The DUF3126 domain-containing protein from Acetobacteraceae posed a mixed chemical problem. Its site combined a β-strand offering backbone hydrogen bonds, a neighbouring helix bearing leucines, and clusters of aspartate and glutamate near both ends of the strand. A binder had to cover nonpolar surface while compensating for the water it displaced from polar groups. Every structure and outcome here was computed, and the verdicts on binding describe modelled interfaces untested by experiment.

Target sequence: MADISAAEAPRLQKALRRLLGSPELTVQLPPRKGMSVEIAVAGEVVGTVYRDEDEGEVSYAINMTVLEEDLPPA

Starting minibinder, 74 residues: PPARMPPEVIREARRIARRRGLRLVIWVTPDYELQRDVIRRRLARRRGLPPDAEIDPSEFNVVPTIHILLMLPP

Predicted structure:
């Protein structure tokens, strides 16, 4: 199964920036095959994304993390 | 290797999206197993440690993991 390609990554990045309202979001291809494609915001990795294809229909599965220390004080 | 959502979870999310005409499905799980490597590397970076540094999971202080399935239009 093909992972996210170098041509596909900028398109996904633009879509995610718009969808999530995050202009500093980047989709970062892994340095080695078999590693996850990562999503970063302002240079900090916040999650992963991978491509899923079923019956010719493409979707992107994203997992994101928020650390408690990044939450504003209560 | 990086953790990925089980294929059955992706298929269920895709089925929900198709049935309800959605392009985006978001859900949250109480654990962080799928993001453990991302969290570790994020903390290592903040602490000035090598990216392969071991960090005790008790230090992860994570809110629940956010999962997003993005459906592209046909």
């Amino acid at each position: 199964m093909a992972d996210i390609s170098a041509a596909e990554a900028p398109r996904l990045q633009k879509a995610l920036r718009r969808l999530l309202g995050s202009p500093e979001l980047t989709v970062q291809l892994p340095p080695r095959k078999g590693m996850s494609v990562e999503i970063a915001v302002a240079g900090e990795v916040v999650g992963t994304v991978y491509r899923d294809e079923d019956e010719g229909e493409v979707s992107y599965a994203i997992n994101m993390t928020v650390l408690e220390e990044d939450l504003p004080p209560a | 290797p990086p953790a990925r959502m089980p294929p059955e979870v992706i298929r269920e999310a895709r089925r929900i999206a198709r049935r309800r005409g959605l392009r985006l499905v978001i859900w949250v799980t109480p654990d962080y197993e799928l993001q453990r490597d991302v969290i570790r590397r994020r903390l290592a970076r903040r602490r000035g440690l090598p990216p392969d540094a071991e960090i005790d999971p008790s230090e992860f202080n994570v809110v629940p993991t956010i999962h997003i399935l993005l459906m592209l239009p046909p």

In the starting model, the binder's second strand paired with the target from Y60 to V66, while its two helices reached toward the acidic clusters. Each trial introduced mutations into the reference, meaning the best binder so far.

## Trial 1: R14F

With R14F, in the binder's first helix, predicted affinity decreased. The arginine had formed salt bridges with target D52, D54 and E57, and hydrogen bonds to S59 and the E57 backbone. Phenylalanine offered neither charge nor a side-chain donor, which probably explained why the variant could not be placed reliably.

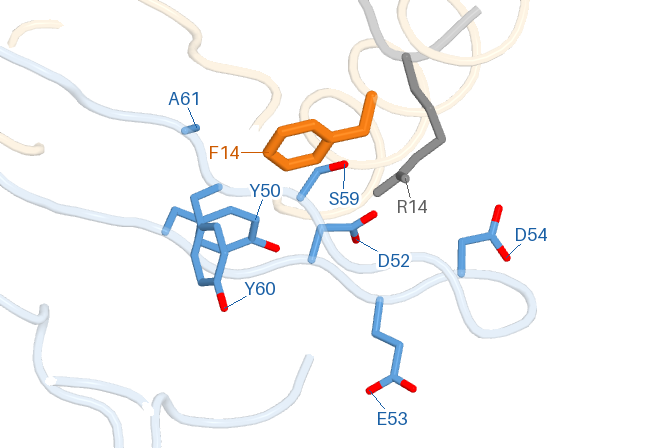
R14F near target D52, D54 and S59, with the old side chain gray, the new one orange and target residues blue. Throughout, dashed lines are the polar contacts of just the one model drawn; only those that persist from model to model count as bonds in the text.

## Trial 2: R14Y

R14Y also came out behind the starting design in the prediction. No trustworthy complex emerged, so the tyrosine's contacts were unknown. Its hydroxyl could in principle donate a hydrogen bond, but a neutral donor was apparently a poor substitute for a cation among the target's carboxylates.

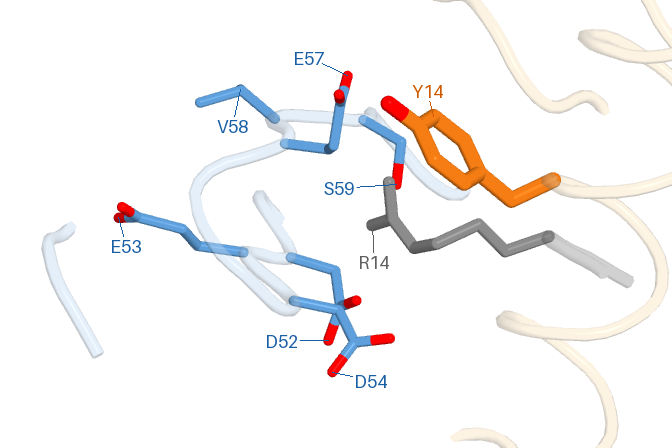
R14Y beside target D52, D54, E57 and S59.

## Trial 3: P2R

P2R, in the N-terminal loop, left predicted affinity about the same and was not kept. Proline had rested against target S36, whereas arginine found no lasting partner. That peripheral contact seemed to contribute little.

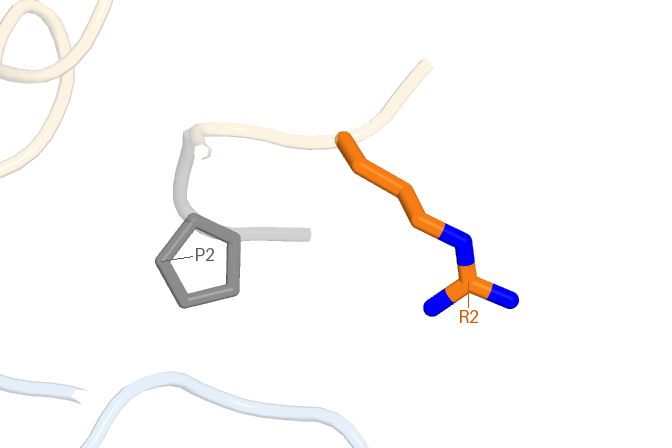
P2R, with the old binder superimposed on the new pose and no target residue near enough to draw.

## Trial 4: Q35F

Predicted affinity fell with Q35F, in the loop before the second helix. Glutamine had hydrogen-bonded to target T48 and lain against N63, and the variant had no convincing docked arrangement. A bulky ring unable to make that bond was probably ill suited to this polar patch of the sheet.

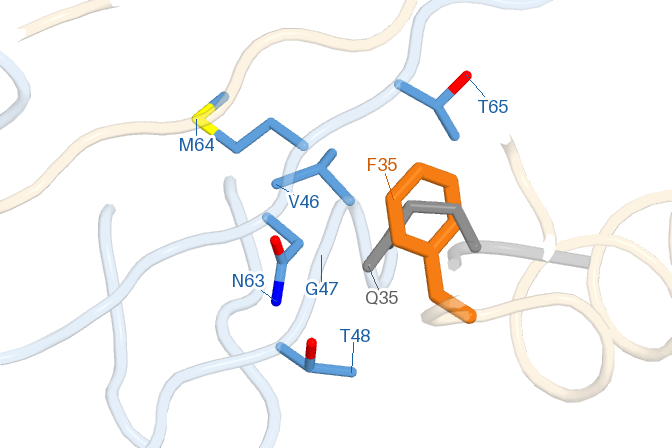
Q35F with target T48, N63 and T65.

## Trial 5: L69E

L69E, in the second strand, put the design behind in the prediction. Leucine had covered target S59 and A61, but with glutamate the binding geometry became uncertain. The likely cost was burying a carboxylate against small, uncharged residues on an already acidic target.

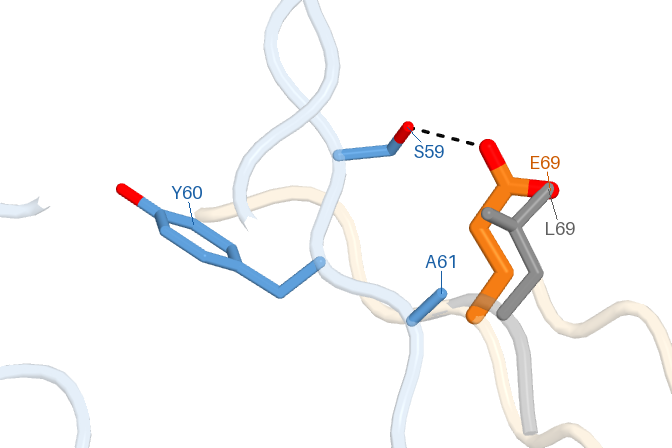
L69E opposite target S59, Y60 and A61.

## Trial 6: I68Y

One position earlier in the strand, I68Y decreased predicted affinity. Isoleucine had met target I62 through both backbone hydrogen bonding and side-chain packing. The variant gave no dependable pose, so I could only infer that a long, polar-tipped ring fitted less well than a compact aliphatic group.

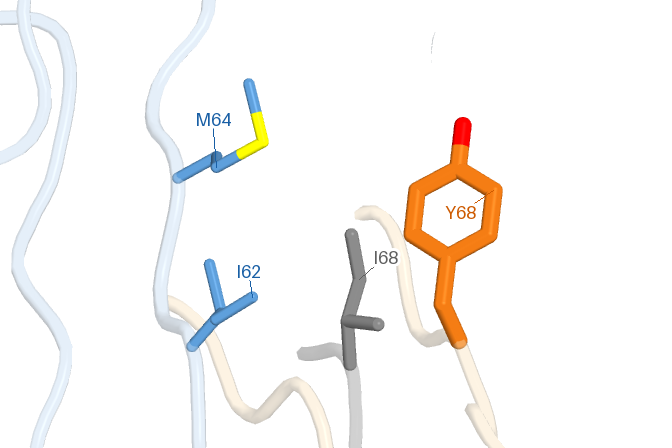
I68Y overlaid on the earlier design's pose, near target I62 and M64.

## Trial 7: L70N

The prediction placed L70N, at the end of that strand, behind the reference. Leucine had touched L16 and L19 on the target's helix while its backbone bonded to target Y60. Asparagine, similar in size but polar, presumably matched those leucines poorly, and the complex was no longer well defined.

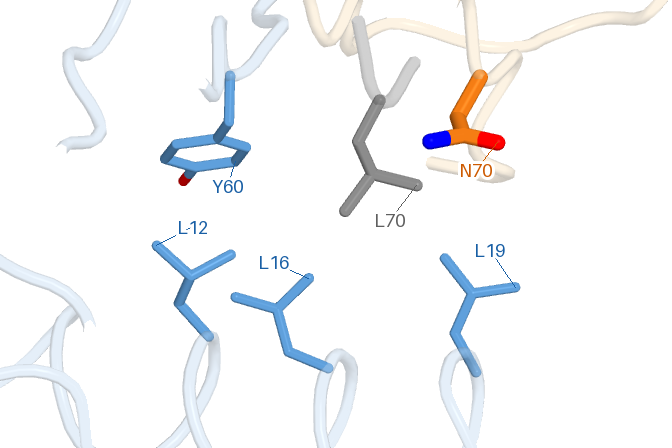
L70N superimposed on the earlier design's pose, with target L12, L16, L19 and Y60.

## Trial 8: R14E+V38S+R45K

Predicted affinity decreased with R14E+V38S+R45K, which altered both helices. In the reference, R14 had engaged the acidic cluster, V38 had sat over target G47, and R45 had bonded to the backbone of target G43. No reliable new contacts could be read. Charge reversal at position 14 was the obvious suspect, although the three effects could not be separated.

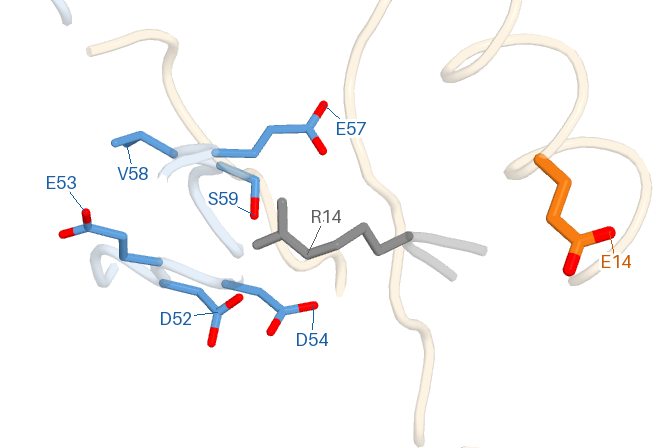
R14E laid onto the earlier design's pose, facing target D52, D54 and E57.

## Trial 9: P2L+R4F+R42N

P2L+R4F+R42N, spanning the N-terminal loop and second helix, came out behind in the prediction. P2 had touched target S36, and R4 had paired with target D3 and leaned on Y50. R42 had bridged target E44 and D70, contacted L67 and bonded to the T65 backbone. The variant did not dock convincingly, plausibly because it lacked two cations, though no single mutation could be blamed.

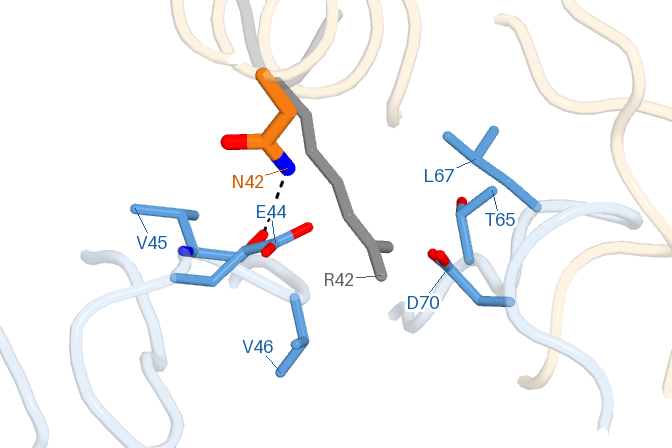
R42N among target E44, T65, L67 and D70.

## Trial 10: Q35N+R47L+S58D

Q35N+R47L+S58D finished level in the prediction, so the starting design remained the reference. Asparagine 35 preserved the hydrogen bond to target T48 and added others to T65 and the backbone of N63 and M64. Binder positions 47, in the second helix, and 58, in a loop, had no stable target contact before or after. Losses elsewhere, including the salt bridge from binder R46 to target E44, may have offset the new bonds.

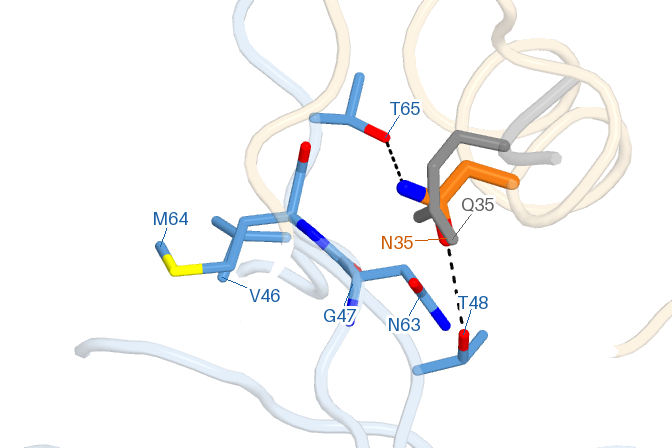
Q35N with target T48, N63, M64 and T65.

## Trial 11: A3P+T29S+L69I

With A3P+T29S+L69I, predicted affinity increased, and all three mutations entered the reference. Neither loop position 3 nor first-strand position 29 engaged the target in either design. Isoleucine 69 retained the contact with target A61 but not S59. Elsewhere, binder I10 reached target Y50 and binder V63 reached target E68, while binder M71 left target E57. A β-branched residue may have suited the pairing strand, or proline may have stiffened the terminus, but the gain belonged to the set.

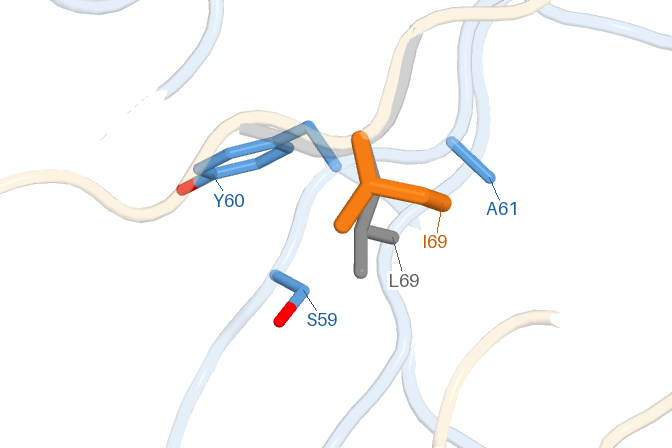
L69I opposite target S59, Y60 and A61.

## Trial 12: R14N

R14N fell behind the new reference in the prediction. Arginine had been bridging target D52 and D54, lying against E57 and bonding to S59, and without it the binder's placement was again doubtful. A short, neutral amide apparently lacked the reach and charge needed here.

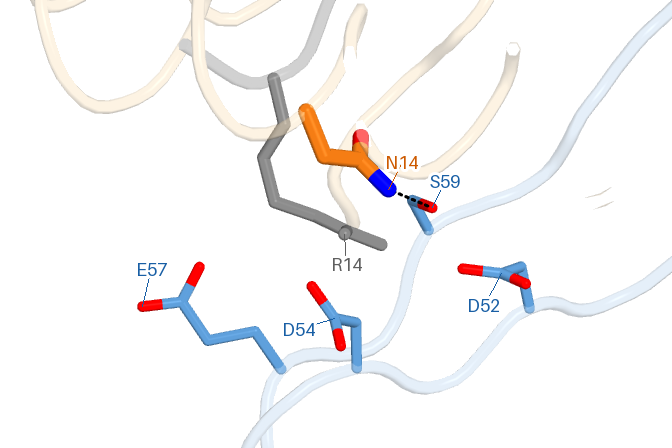
R14N near target D52, D54, E57 and S59.

## Trial 13: L24A

L24A, in the first strand, produced a large increase in predicted affinity and was carried forward. Neither side chain held a steady contact with the target. Elsewhere, binder R11, V63 and L70 gained packing against target D54, L67 and I62, respectively, while L70 lost target L19 and Q35 lost a bond to the target N63 backbone. Trimming the leucine may have let the binder settle differently, but the contacts did not explain so large a gain.

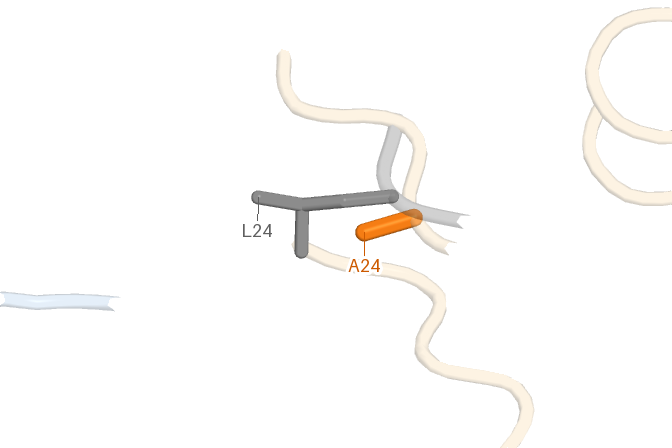
L24A, with no target residue close enough to be shown.

## Trial 14: P64F

P64F, early in the second strand, came out ahead in the prediction and joined the reference. Both residues lay against target V66 and shared backbone hydrogen bonding with it. The differences were elsewhere: binder A24 and I26 now touched target L19, and binder R42 gained a hydrogen bond to target T65. Binder V62 and L70 lost their packing against target T65 and I62, respectively. Relieving proline's backbone restriction may have helped the sheet adjust.

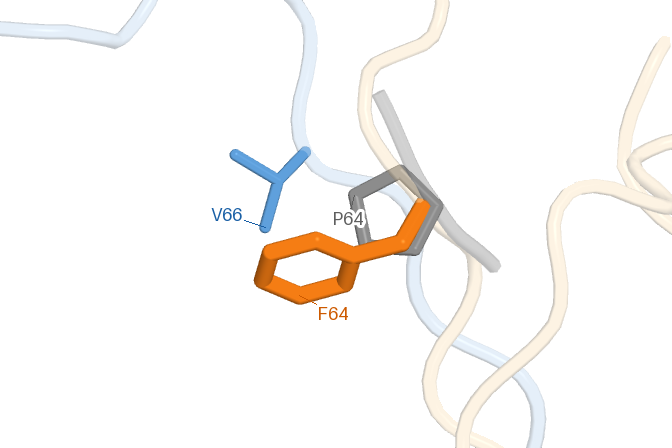
P64F beside target V66.

## Trial 15: I68F

Predicted affinity dropped with I68F. In this reference, the isoleucine had nestled among target L19, L20 and I62. Phenylalanine kept the backbone pairing and packing with I62 but exchanged the leucines for target M64, and binder A24 and I26 also lost target L19. Together with I68Y, this suggested that an aromatic ring fitted poorly here even without a hydroxyl.

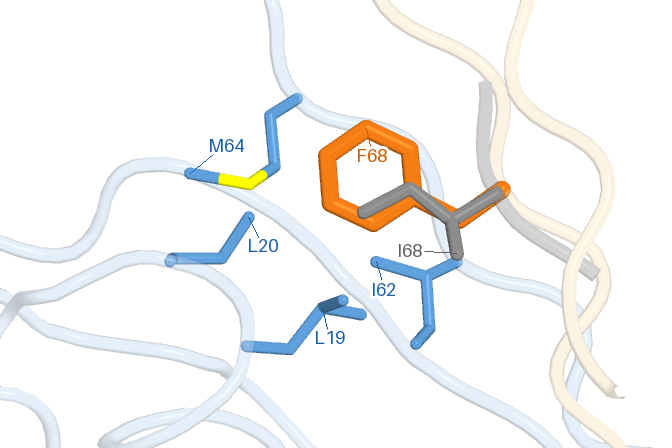
I68F among target L19, L20, I62 and M64.

## Trial 16: F64S

F64S made no appreciable difference to predicted affinity, and the reference kept phenylalanine. Serine maintained the backbone bond to target V66 without the packing, while binder V38 picked up target V45. Since a small polar residue did about as well as a large ring, the earlier gain probably came from removing proline.

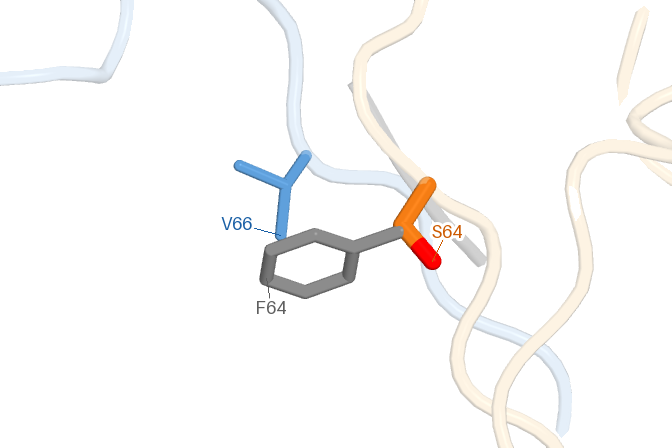
F64S beside target V66.

## Trial 17: R4M+R45D+V62F

R4M+R45D+V62F, affecting two loops and the second helix, ended behind in the prediction. Methionine 4 kept the contact with target Y50 but lost M1. R45 had only grazed target G43, and aspartate there had no persistent partner. Position 62 shifted from target L67 to T65. Removing two positive charges and adding a negative one may have been unfavourable near this acidic surface, but the cause was not isolated.

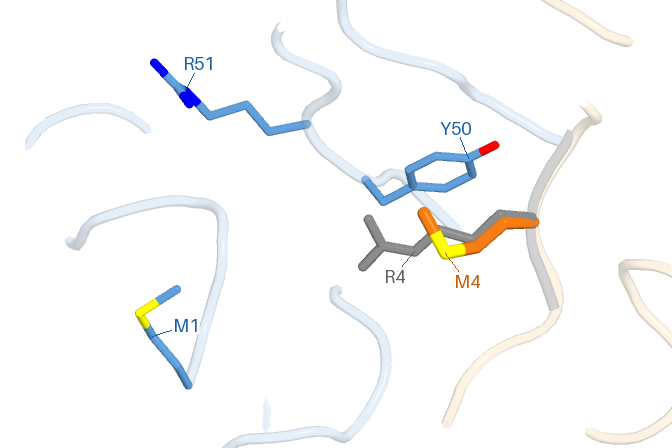
R4M with target M1, Y50 and R51.

## Trial 18: R14Y

R14Y, now made in the current reference, caused a large decrease in predicted affinity. Tyrosine lay against target E57 and S59, but the salt bridges to D52, D54 and E57 and the hydrogen bond to S59 were gone. The binder's N-terminal loop also lost its contacts with target S36 and Y50. Gains elsewhere, including a salt bridge from binder R45 to target E44, did not compensate, again suggesting that position 14 needed its charge.

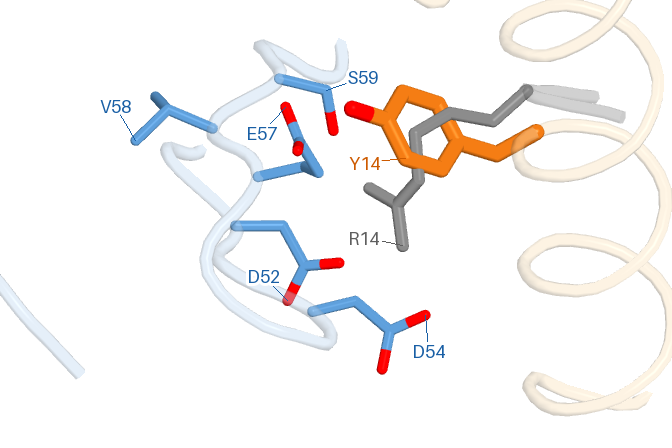
R14Y with target D52, D54, E57 and S59.

## Trial 19: N61H

Predicted affinity held steady with N61H, in the loop before the second strand, and the mutation was not adopted. Histidine reproduced asparagine's packing and backbone hydrogen bond with target E68. An interaction resting on the main chain plausibly tolerated either side chain.

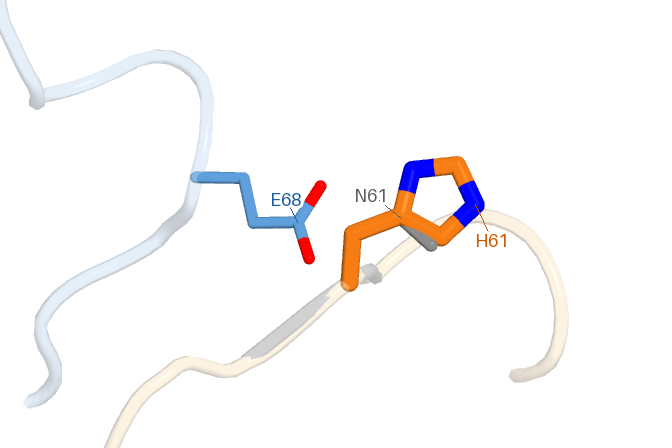
N61H beside target E68.

## The resulting design

The best design was the reference established in trial 14, carrying A3P+L24A+T29S+P64F+L69I. It came out far ahead of the start in the prediction, with a confidently modelled interface.

Final sequence: PPPRMPPEVIREARRIARRRGLRAVIWVSPDYELQRDVIRRRLARRRGLPPDAEIDPSEFNVVFTIHIILMLPP

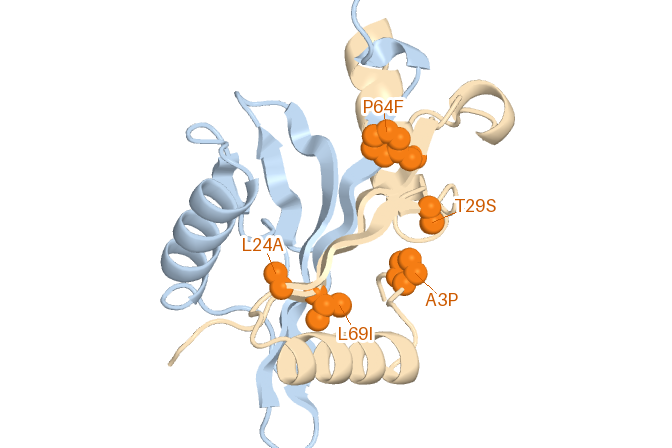
The whole final complex, with the target pale blue, the binder pale orange and the side chains changed from the start as orange spheres.

## What the target wanted

The predictions favored a binder strand, here positions 63 to 70, paired along target Y60 to V66 and carrying aliphatic side chains toward its end. Binder I68 fitted against target L19, L20 and I62, binder I69 covered target A61, and binder L70 reached target L16. Aromatic rings at 68, glutamate at 69 and asparagine at 70 were all disfavored.

Around that strand, the models favored positive charge facing both acidic clusters. Binder R14, opposite target D52, D54 and E57, was the clearest case, since every design replacing it lost predicted affinity. Binder R42 and R46 served the cluster of target E44, E69 and D70, though neither was mutated alone. Between the clusters, position 35 accommodated an amide bonded to target T48 and fared worse with phenylalanine.

Finally, the predictions preferred alanine to leucine at binder position 24, and phenylalanine to proline at 64, where serine served about equally well. Both gains appeared to be indirect, perhaps through how the binder's sheet settled against the target.